# Shaping a minibinder against a MazG domain protein

The target is NTP pyrophosphohydrolase MazG putative catalytic core domain-containing protein.

Target sequence: MEEINYEKLIGQWHRDRNLIDGSSDKDQYMKLIQEAGELSDSLCKGKDIKDDIGDMMVVLINIMVRNNLTMNECLSVAYNDIKDRKGKMVDGVFVKEGDT

Starting minibinder: SEDDDRRFKRRLARYLKKVIKKIRKLRREYEALPDGPEKDEEKRKLANHMRVKHDFVKAVVKINNIDDKEIDRALRKLEKYIAKEERRLARKAQ

A model of the two together, with the target as the first chain:
């Protein structure tokens, strides 16, 4: 595989700075709230959101490493929850089939 | 724990202060634009930005079951700021 494993690099970045044992899930949850606010700023301004999305993922990786989780594990659970879910967007809201 | 909750609320309050600072910066940038269609568009964007931030803060408070007194104080200040700026922007448009 030629692709860089950024999940591993970012996980190591956190460990190197004592951000796993030196912060709590609640500390990182507050940072996630702040990054969501930054994403909303970028969306309101019509700016590129690549950095905002990445910054949120950096926070999520911290929480995952502290809890002995990988991105693939979390995404597997999420995908299995949604893969057979049916519905469509109505006025900006996803409406499940049978929810009229 | 109480220490975790206290630290979270302190950081949230600090974040709300940053939101106010960002809104003030956006207002200054808007005010610096020459009159015309570009400025009219930036006025609409600024009003929408204030509304989005108000909705975001309200959702964060609701989801986290934060002490209403501390959050009400921060929200009241933000709401007063927004209302004051909305009235000012409306007067200048005349």
């Amino acid at each position: 595989m030629e692709e860089i494993n950024y999940e591993k690099l970012i996980g190591q970045w956190h460990r190197d700075r004592n951000l796993i044992d030196g912060s709590s899930d609640k500390d990182q949850y507050m940072k996630l709230i702040q990054e969501a606010g930054e994403l909303s700023d970028s969306l309101c301004k019509g700016k590129d959101i690549k950095d905002d999305i990445g910054d949120m993922m950096v926070v999520l990786i911290n929480i995952m490493v502290r809890n002995n989780l990988t991105m693939n594990e979390c995404l597997s659970v999420a995908y299995n929850d949604i893969k057979d879910r049916k519905g469509k967007m109505v006025d900006g809201v996803f409406v499940k089939e049978g929810d009229t | 724990s109480e220490d975790d909750d206290r630290r979270f609320k302190r950081r949230l309050a600090r974040y709300l202060k940053k939101v106010i600072k960002k809104i003030r910066k956006l207002r200054r940038e808007y005010e610096a634009l020459p009159d015309g269609p570009e400025k009219d568009e930036e006025k609409r964007k600024l009003a929408n930005h204030m509304r989005v931030k108000h909705d975001f803060v309200k959702a964060v408070v609701k989801i986290n079951n934060i002490d209403d007194k501390e959050i009400d104080r921060a929200l009241r200040k933000l709401e007063k700021y927004i209302a004051k700026e909305e009235r000012r922007l409306a007067r200048k448009a005349q």

All structures and binding effects described here were computed, and none was measured.

## The faces of helices 1 and 2

Let's talk about K53L with F56H. This step left predicted binding about the same. On the binder's helix 2, it removed a positive charge and made an aromatic ring more polar. Neither this variant nor the starting design could be placed reliably on the target, so the start remained the baseline.

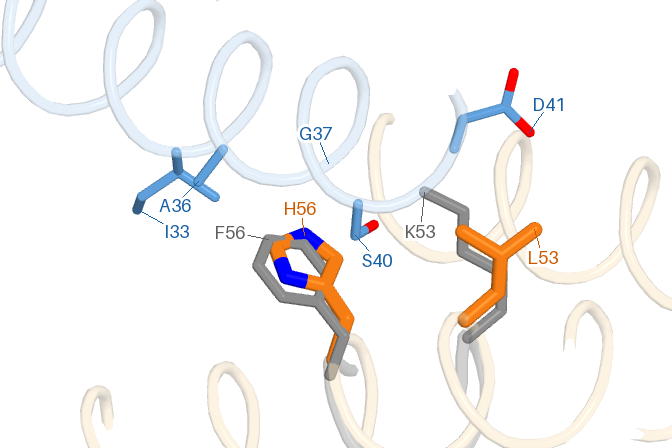
Binder swaps F56H and K53L near the target's I33, G37, S40 and D41, with old side chains in gray, new ones in orange and target residues in blue. Here and below, any dashes link polar atoms that lie close in one sampled model; the text goes by what most predictions agree on, which may be fewer bonds.

For R11A with Y15E, the computed verdict was inconsequential. These swaps made helix 1 more negative and removed two large side chains. The binder still had no dependable position on the target, leaving no contacts to compare.

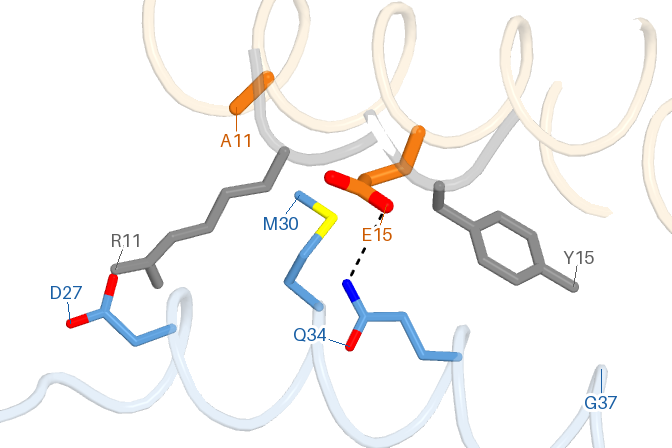
Binder swaps Y15E and R11A beside the target's D27, M30 and Q34.

Relative to the baseline, the combination of L12I, V60A and N64R was predicted to bind worse. It reshaped a hydrophobic side chain on helix 1, shortened one on helix 2 and added a positive charge. With both poses uncertain, contacts could not explain the loss.

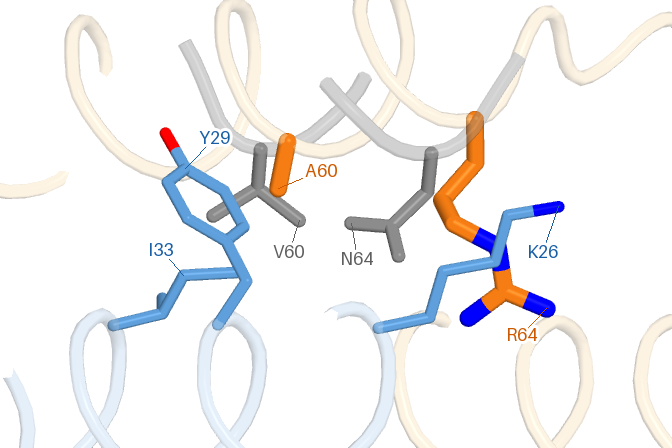
Binder swaps N64R and V60A near the target's K26, Y29 and I33, with the old binder laid onto the new pose.

Next, consider L12M, V52L and F56Y. Together they helped predicted binding greatly and became the new baseline. The binder now had a credible pose: M12 lay against the target's M30 and I33, and L52 against its S40 and C44. Binder Y56 covered the target's I33 and G37 and formed a hydrogen bond to the I33 backbone.

Tyrosine plausibly suited this spot because a glycine leaves room for a ring to approach the target's helix, where a hydroxyl can reach the backbone. The three swaps arrived together, though, so none could take sole credit.

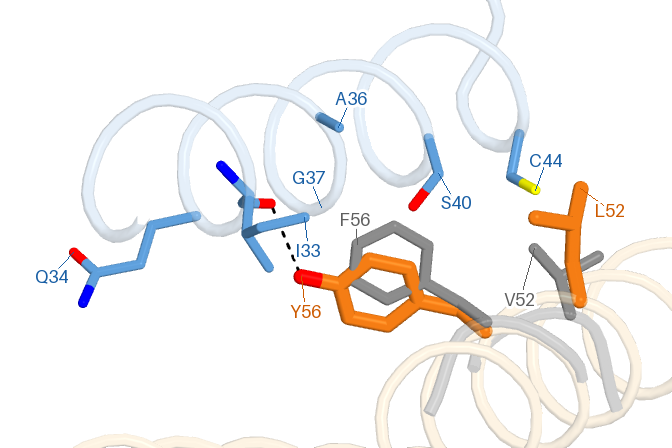
Binder swaps F56Y and V52L facing the target's I33, G37, S40 and C44.

## The target's patch from K26 to I33

The predicted verdict on D4H with N64M was strongly detrimental. Binder D4 had only grazed the target's K26, while N64 had made a hydrogen bond to the target's Y29. After the swaps, the pose became uncertain. Methionine is a poor stand-in for an amide's hydrogen bonding, which may explain the loss, although D4H could have contributed.

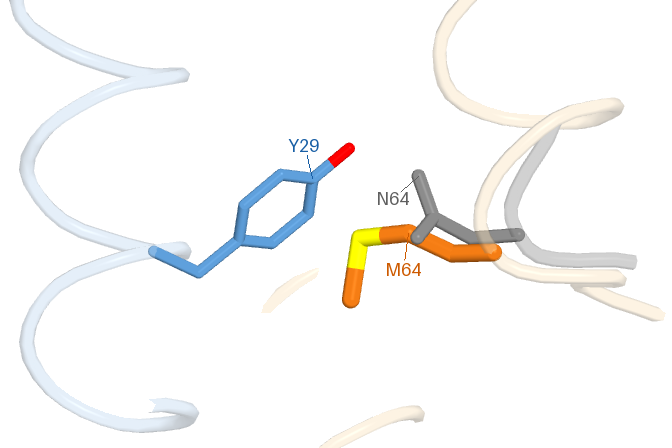
Binder swap N64M beside the target's Y29.

Compared with the baseline, F8L with N48I was expected to bind worse. Binder F8 had rested on the target's Y29 and M30, whereas leucine reached K26 and M30 but missed Y29. Binder M12 also lost the target's I33, though Y56 picked up the target's A36. Binder position 48 made no lasting contact in either form, so the missing ring seemed the likelier cause.

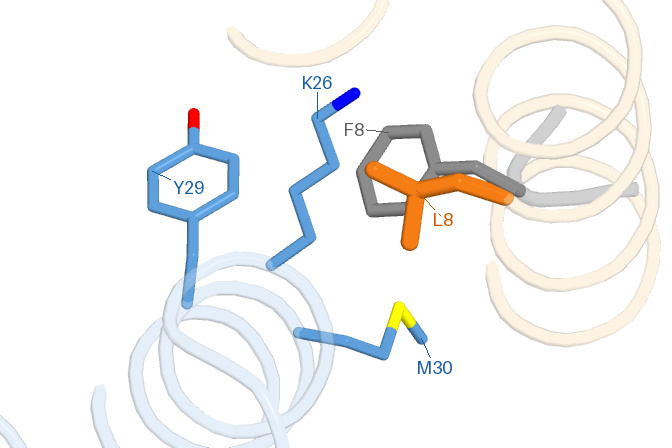
Binder swap F8L among the target's K26, Y29 and M30.

Let's look at D3E with Y56F. This pair hurt predicted binding badly. Binder position 3 had no stable contact before or after. F56 still covered the target's I33 and G37 and added A36, but without a hydroxyl it lost the hydrogen bond to the I33 backbone. A new salt bridge between binder K22 and the target's E38 did not compensate. This suggested that the hydroxyl mattered, although the step did not isolate it.

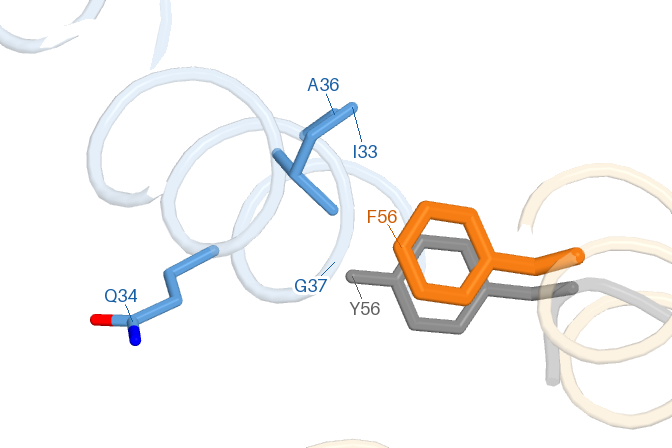
Binder swap Y56F against the target's I33, A36 and G37.

For D5E with V60A, the modelled verdict was strongly detrimental. Binder D5 had formed a salt bridge with the target's K26, and V60 had leaned on the target's I33. The variant had no trustworthy pose. Glutamate kept the charge but extended its reach, while alanine removed hydrophobic surface, and either change might have spoiled the fit.

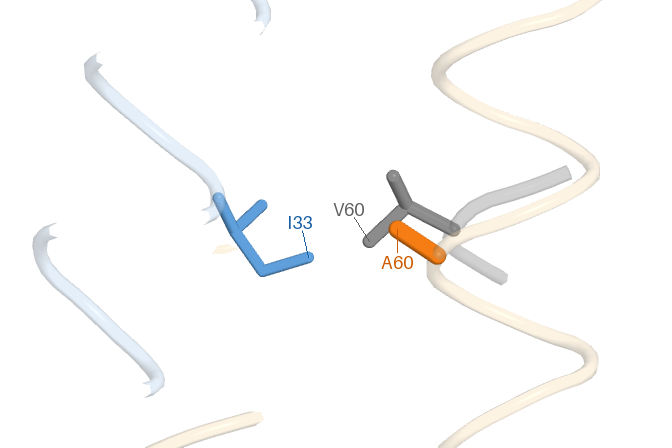
Binder swap V60A near the target's I33, with the variant laid onto the earlier design's pose.

## The target's stretch from Q34 to K45

Against the baseline, M12L with K53Y was predicted to bind worse. Binder L12 kept methionine's partners, the target's M30 and I33. More changed at binder K53, which had made a salt bridge with the target's D41 and hydrogen bonds to its S40 and G37 backbone.

Tyrosine touched the target's G37 and hydrogen-bonded to D41, but offered no charge. Binder K22 also lost its bridge to D41, while Y15 gained contact with the target's I33. Depriving that aspartate of its positive partners was a plausible cause of the decline.

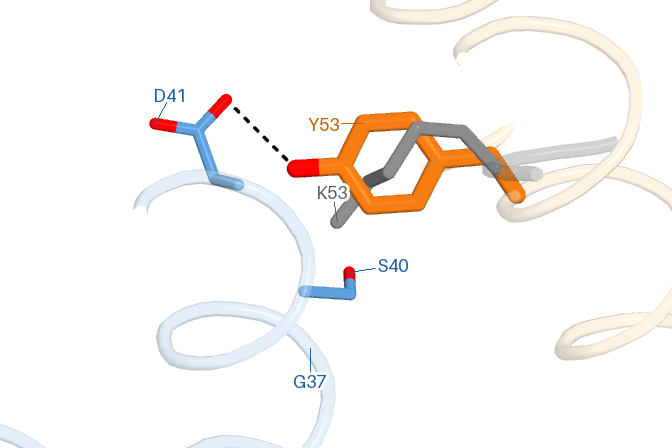
Binder swap K53Y beside the target's G37, S40 and D41.

Now take E2D, L52F and K53M. They hurt predicted binding. Binder position 2 had no regular target partner, and F52 met the target's S40 and C44 as leucine had. M53, however, only brushed the target's S40 and D41, and a new contact between binder Y56 and the target's A36 did not make up the difference. Methionine approaches lysine's length but lacks its charged tip, again hinting that the tip was valuable.

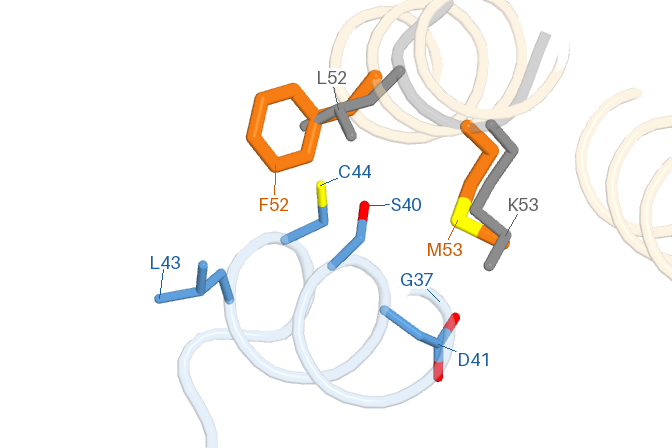
Binder swaps K53M and L52F facing the target's G37, S40, D41 and C44.

The computed verdict on D4P, Y15L and L52M was detrimental. Binder Y15 had spanned the target's M30 and Q34, while leucine reached only Q34. M52 retained the target's S40 and C44, and P4 lost a faint contact with its K26. The smaller footprint at position 15 may have mattered, as may proline's tendency to disturb a helix.

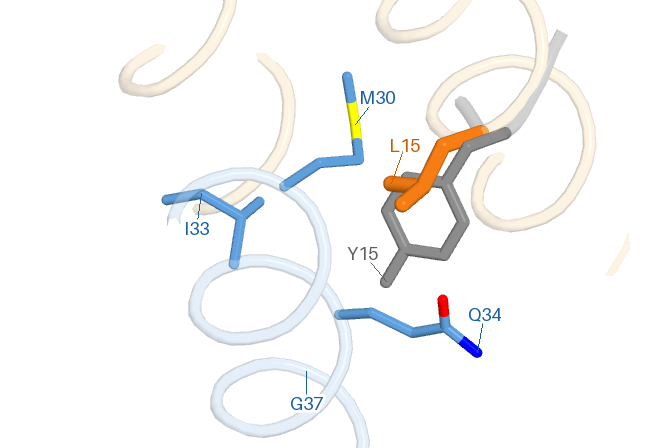
Binder swap Y15L near the target's M30, I33 and Q34.

Relative to the baseline, Y15N with N64S was expected to bind far worse. The binder could no longer be placed with confidence. Asparagine removed the ring that had covered the target's M30 and Q34, and serine may have been too short to keep the hydrogen bond to the target's Y29. The two effects could not be separated.

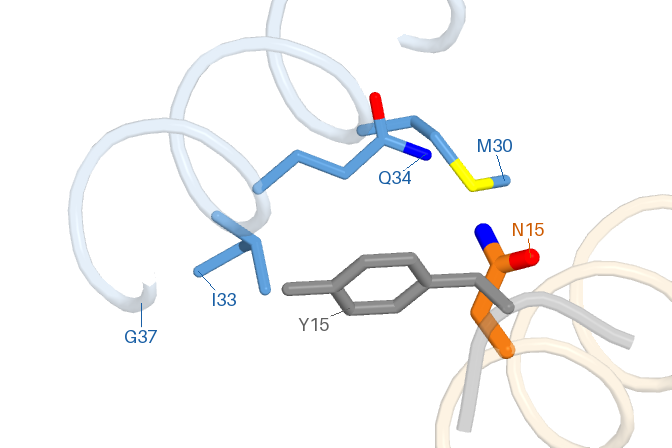
Binder swap Y15N near the target's M30, I33 and Q34.

Let's turn to K22R with K53H. These swaps hurt predicted binding. Binder R22 preserved the salt bridge to the target's D41 but sat near the target's similarly charged K45. H53 touched the target's S40 and D41 without lysine's hydrogen bonds or salt bridge. Histidine is shorter and mostly neutral, so like tyrosine and methionine it seemed a poor match for this oxygen-rich site.

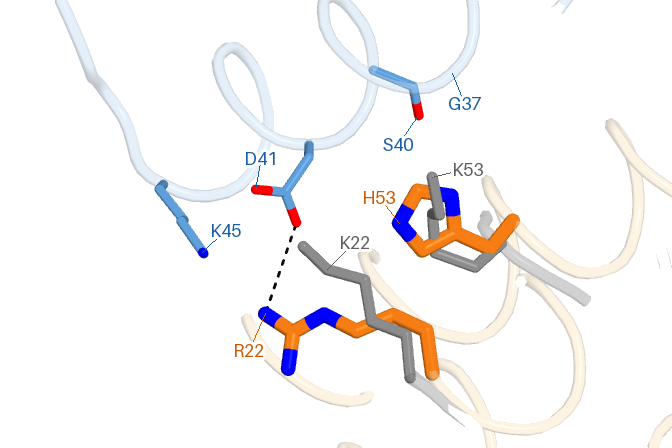
Binder swaps K53H and K22R around the target's S40, D41 and K45.

## The nonpolar contacts at the target's M30, I33 and C44

For F8L, M12I and Y56F, the predicted verdict was strongly detrimental. The replaced side chains had together covered the target's Y29, M30, I33 and G37, and no reliable pose remained without them. F8L and Y56F had each appeared in an earlier losing step. Giving up both a ring and a backbone hydrogen bond offered a likely explanation, with isoleucine's share unknown.

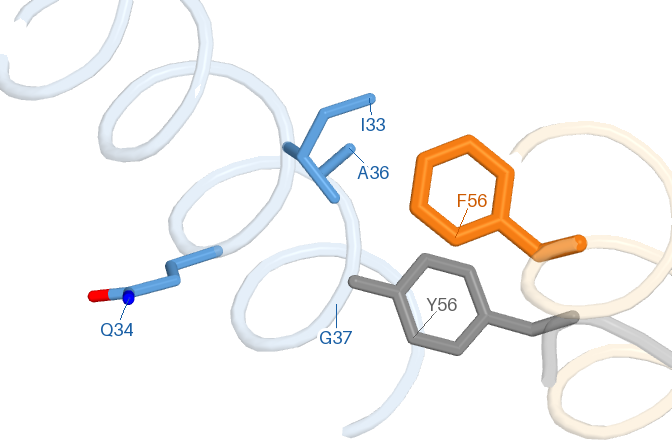
Binder swap Y56F near the target's I33 and G37, with the variant laid onto the earlier design's pose.

Compared with the baseline, the variant carrying D4E, D5V and F8M was modelled to bind far worse. Its placement became uncertain. Valine could not reproduce binder D5's salt bridge to the target's K26, and methionine lacked the flat ring that had met the target's Y29 and M30. Those changes looked more consequential than lengthening binder D4, which had hardly reached the target.

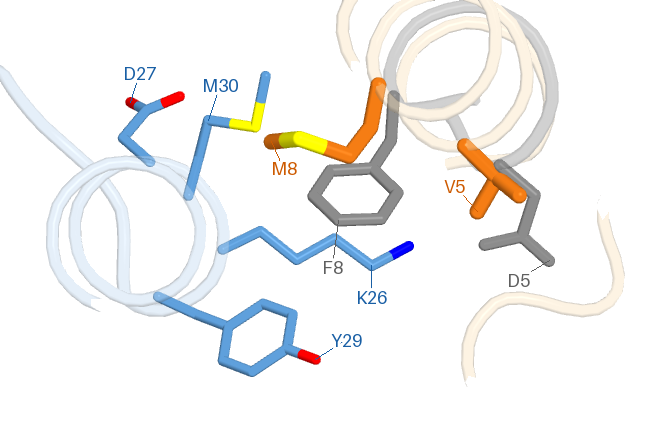
Binder swaps F8M and D5V near the target's K26, Y29 and M30, with the variant laid onto the earlier design's pose.

Let's talk about G36D with L52V. This pair helped predicted binding greatly and became the new baseline. Binder position 36 lay in a loop, with no persistent target contact as either residue. L52V restored the starting valine, which touched the target's C44 but no longer S40. The contacts did not explain so large a gain, although it did show that leucine at position 52 was dispensable here.

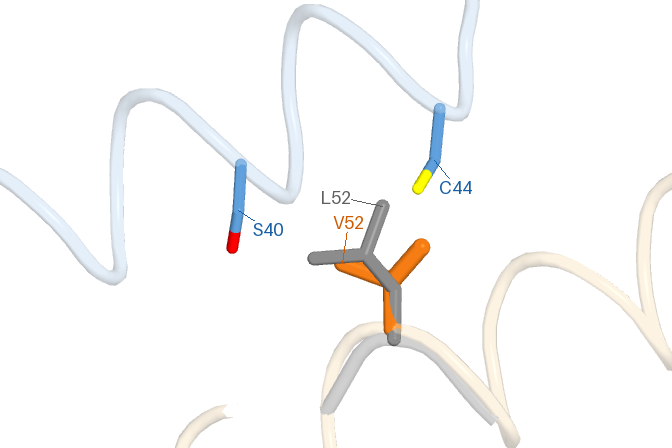
Binder swap L52V beside the target's S40 and C44.

The modelled verdict on R11W with M12V was strongly detrimental. Binder R11 gave up its salt bridge to the target's D27, and tryptophan lay on the target's M30 and Q34 instead. The shorter V12 lost the target's I33 and scarcely reached M30. Binder Y15 and Y56 gained the target's I33 and A36, respectively, but K22 lost its bridge to the target's D41. The added packing apparently could not replace the charge pairs and methionine's reach.

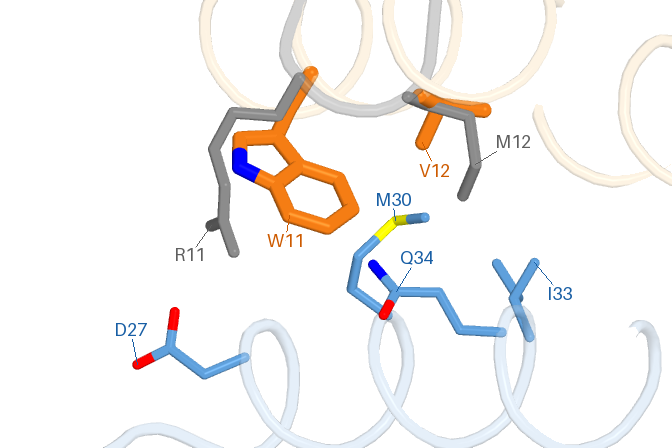
Binder swaps R11W and M12V facing the target's D27, M30, I33 and Q34.

Relative to the baseline, F8W with N65G was predicted to bind better, and both swaps were kept. Binder F8 had by then been touching the target's K26, Y29 and M30. Tryptophan preserved those contacts and added a hydrogen bond to the K26 backbone, something its ring NH allows and phenylalanine cannot offer. That was a plausible source of the gain, although N65G, in a binder loop with no lasting target contact, may have helped indirectly.

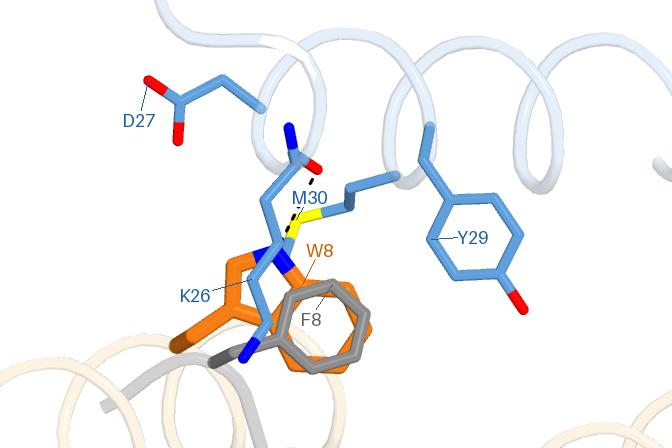
Binder swap F8W among the target's K26, Y29 and M30.

## The whole interface

The best design carried F8W, L12M, G36D, F56Y and N65G. It had a confidently modelled interface and was predicted to bind far better than the start.

Final minibinder: SEDDDRRWKRRMARYLKKVIKKIRKLRREYEALPDDPEKDEEKRKLANHMRVKHDYVKAVVKINGIDDKEIDRALRKLEKYIAKEERRLARKAQ

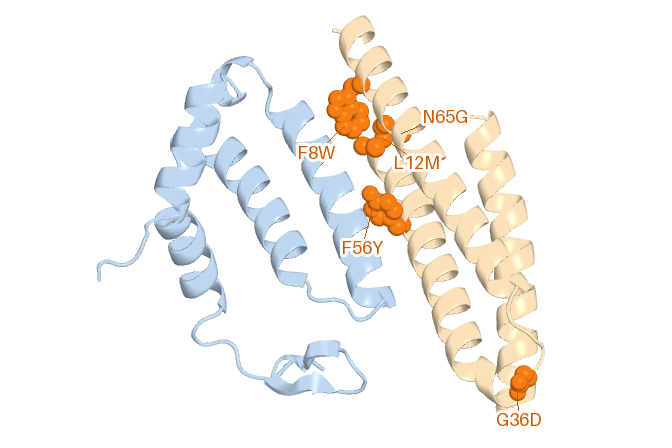
The final complex, with the target in pale blue, the binder in pale orange and side chains that differ from the start as orange spheres.

The predictions favored a binder that covered the target's Y29, M30, I33 and G37 with aromatic and hydrophobic side chains. Binder W8 and Y56 each combined a broad ring with a hydrogen bond to the target's backbone. Around them, a long, flexible M12 reached the target's M30 and I33, Y15 covered its Q34, and V60 met its I33. A compact V52 was enough against the target's C44.

Around that core, the predictions favored matched charges and hydrogen bonds: binder D5 with the target's K26, R11 with its D27, and N64 with its Y29. Binder K22, H49 and K53 surrounded the target's D41, with K53 also bonding to the target's S40 and G37 backbone.

The changes to avoid, by these predictions, were removing the rings at binder positions 8 and 15, dropping the hydroxyl at 56, shortening 12, 60 or 64, and taking the charge from 5, 11 or 53. Every step combined several swaps, so these preferences remain inferences about individual positions.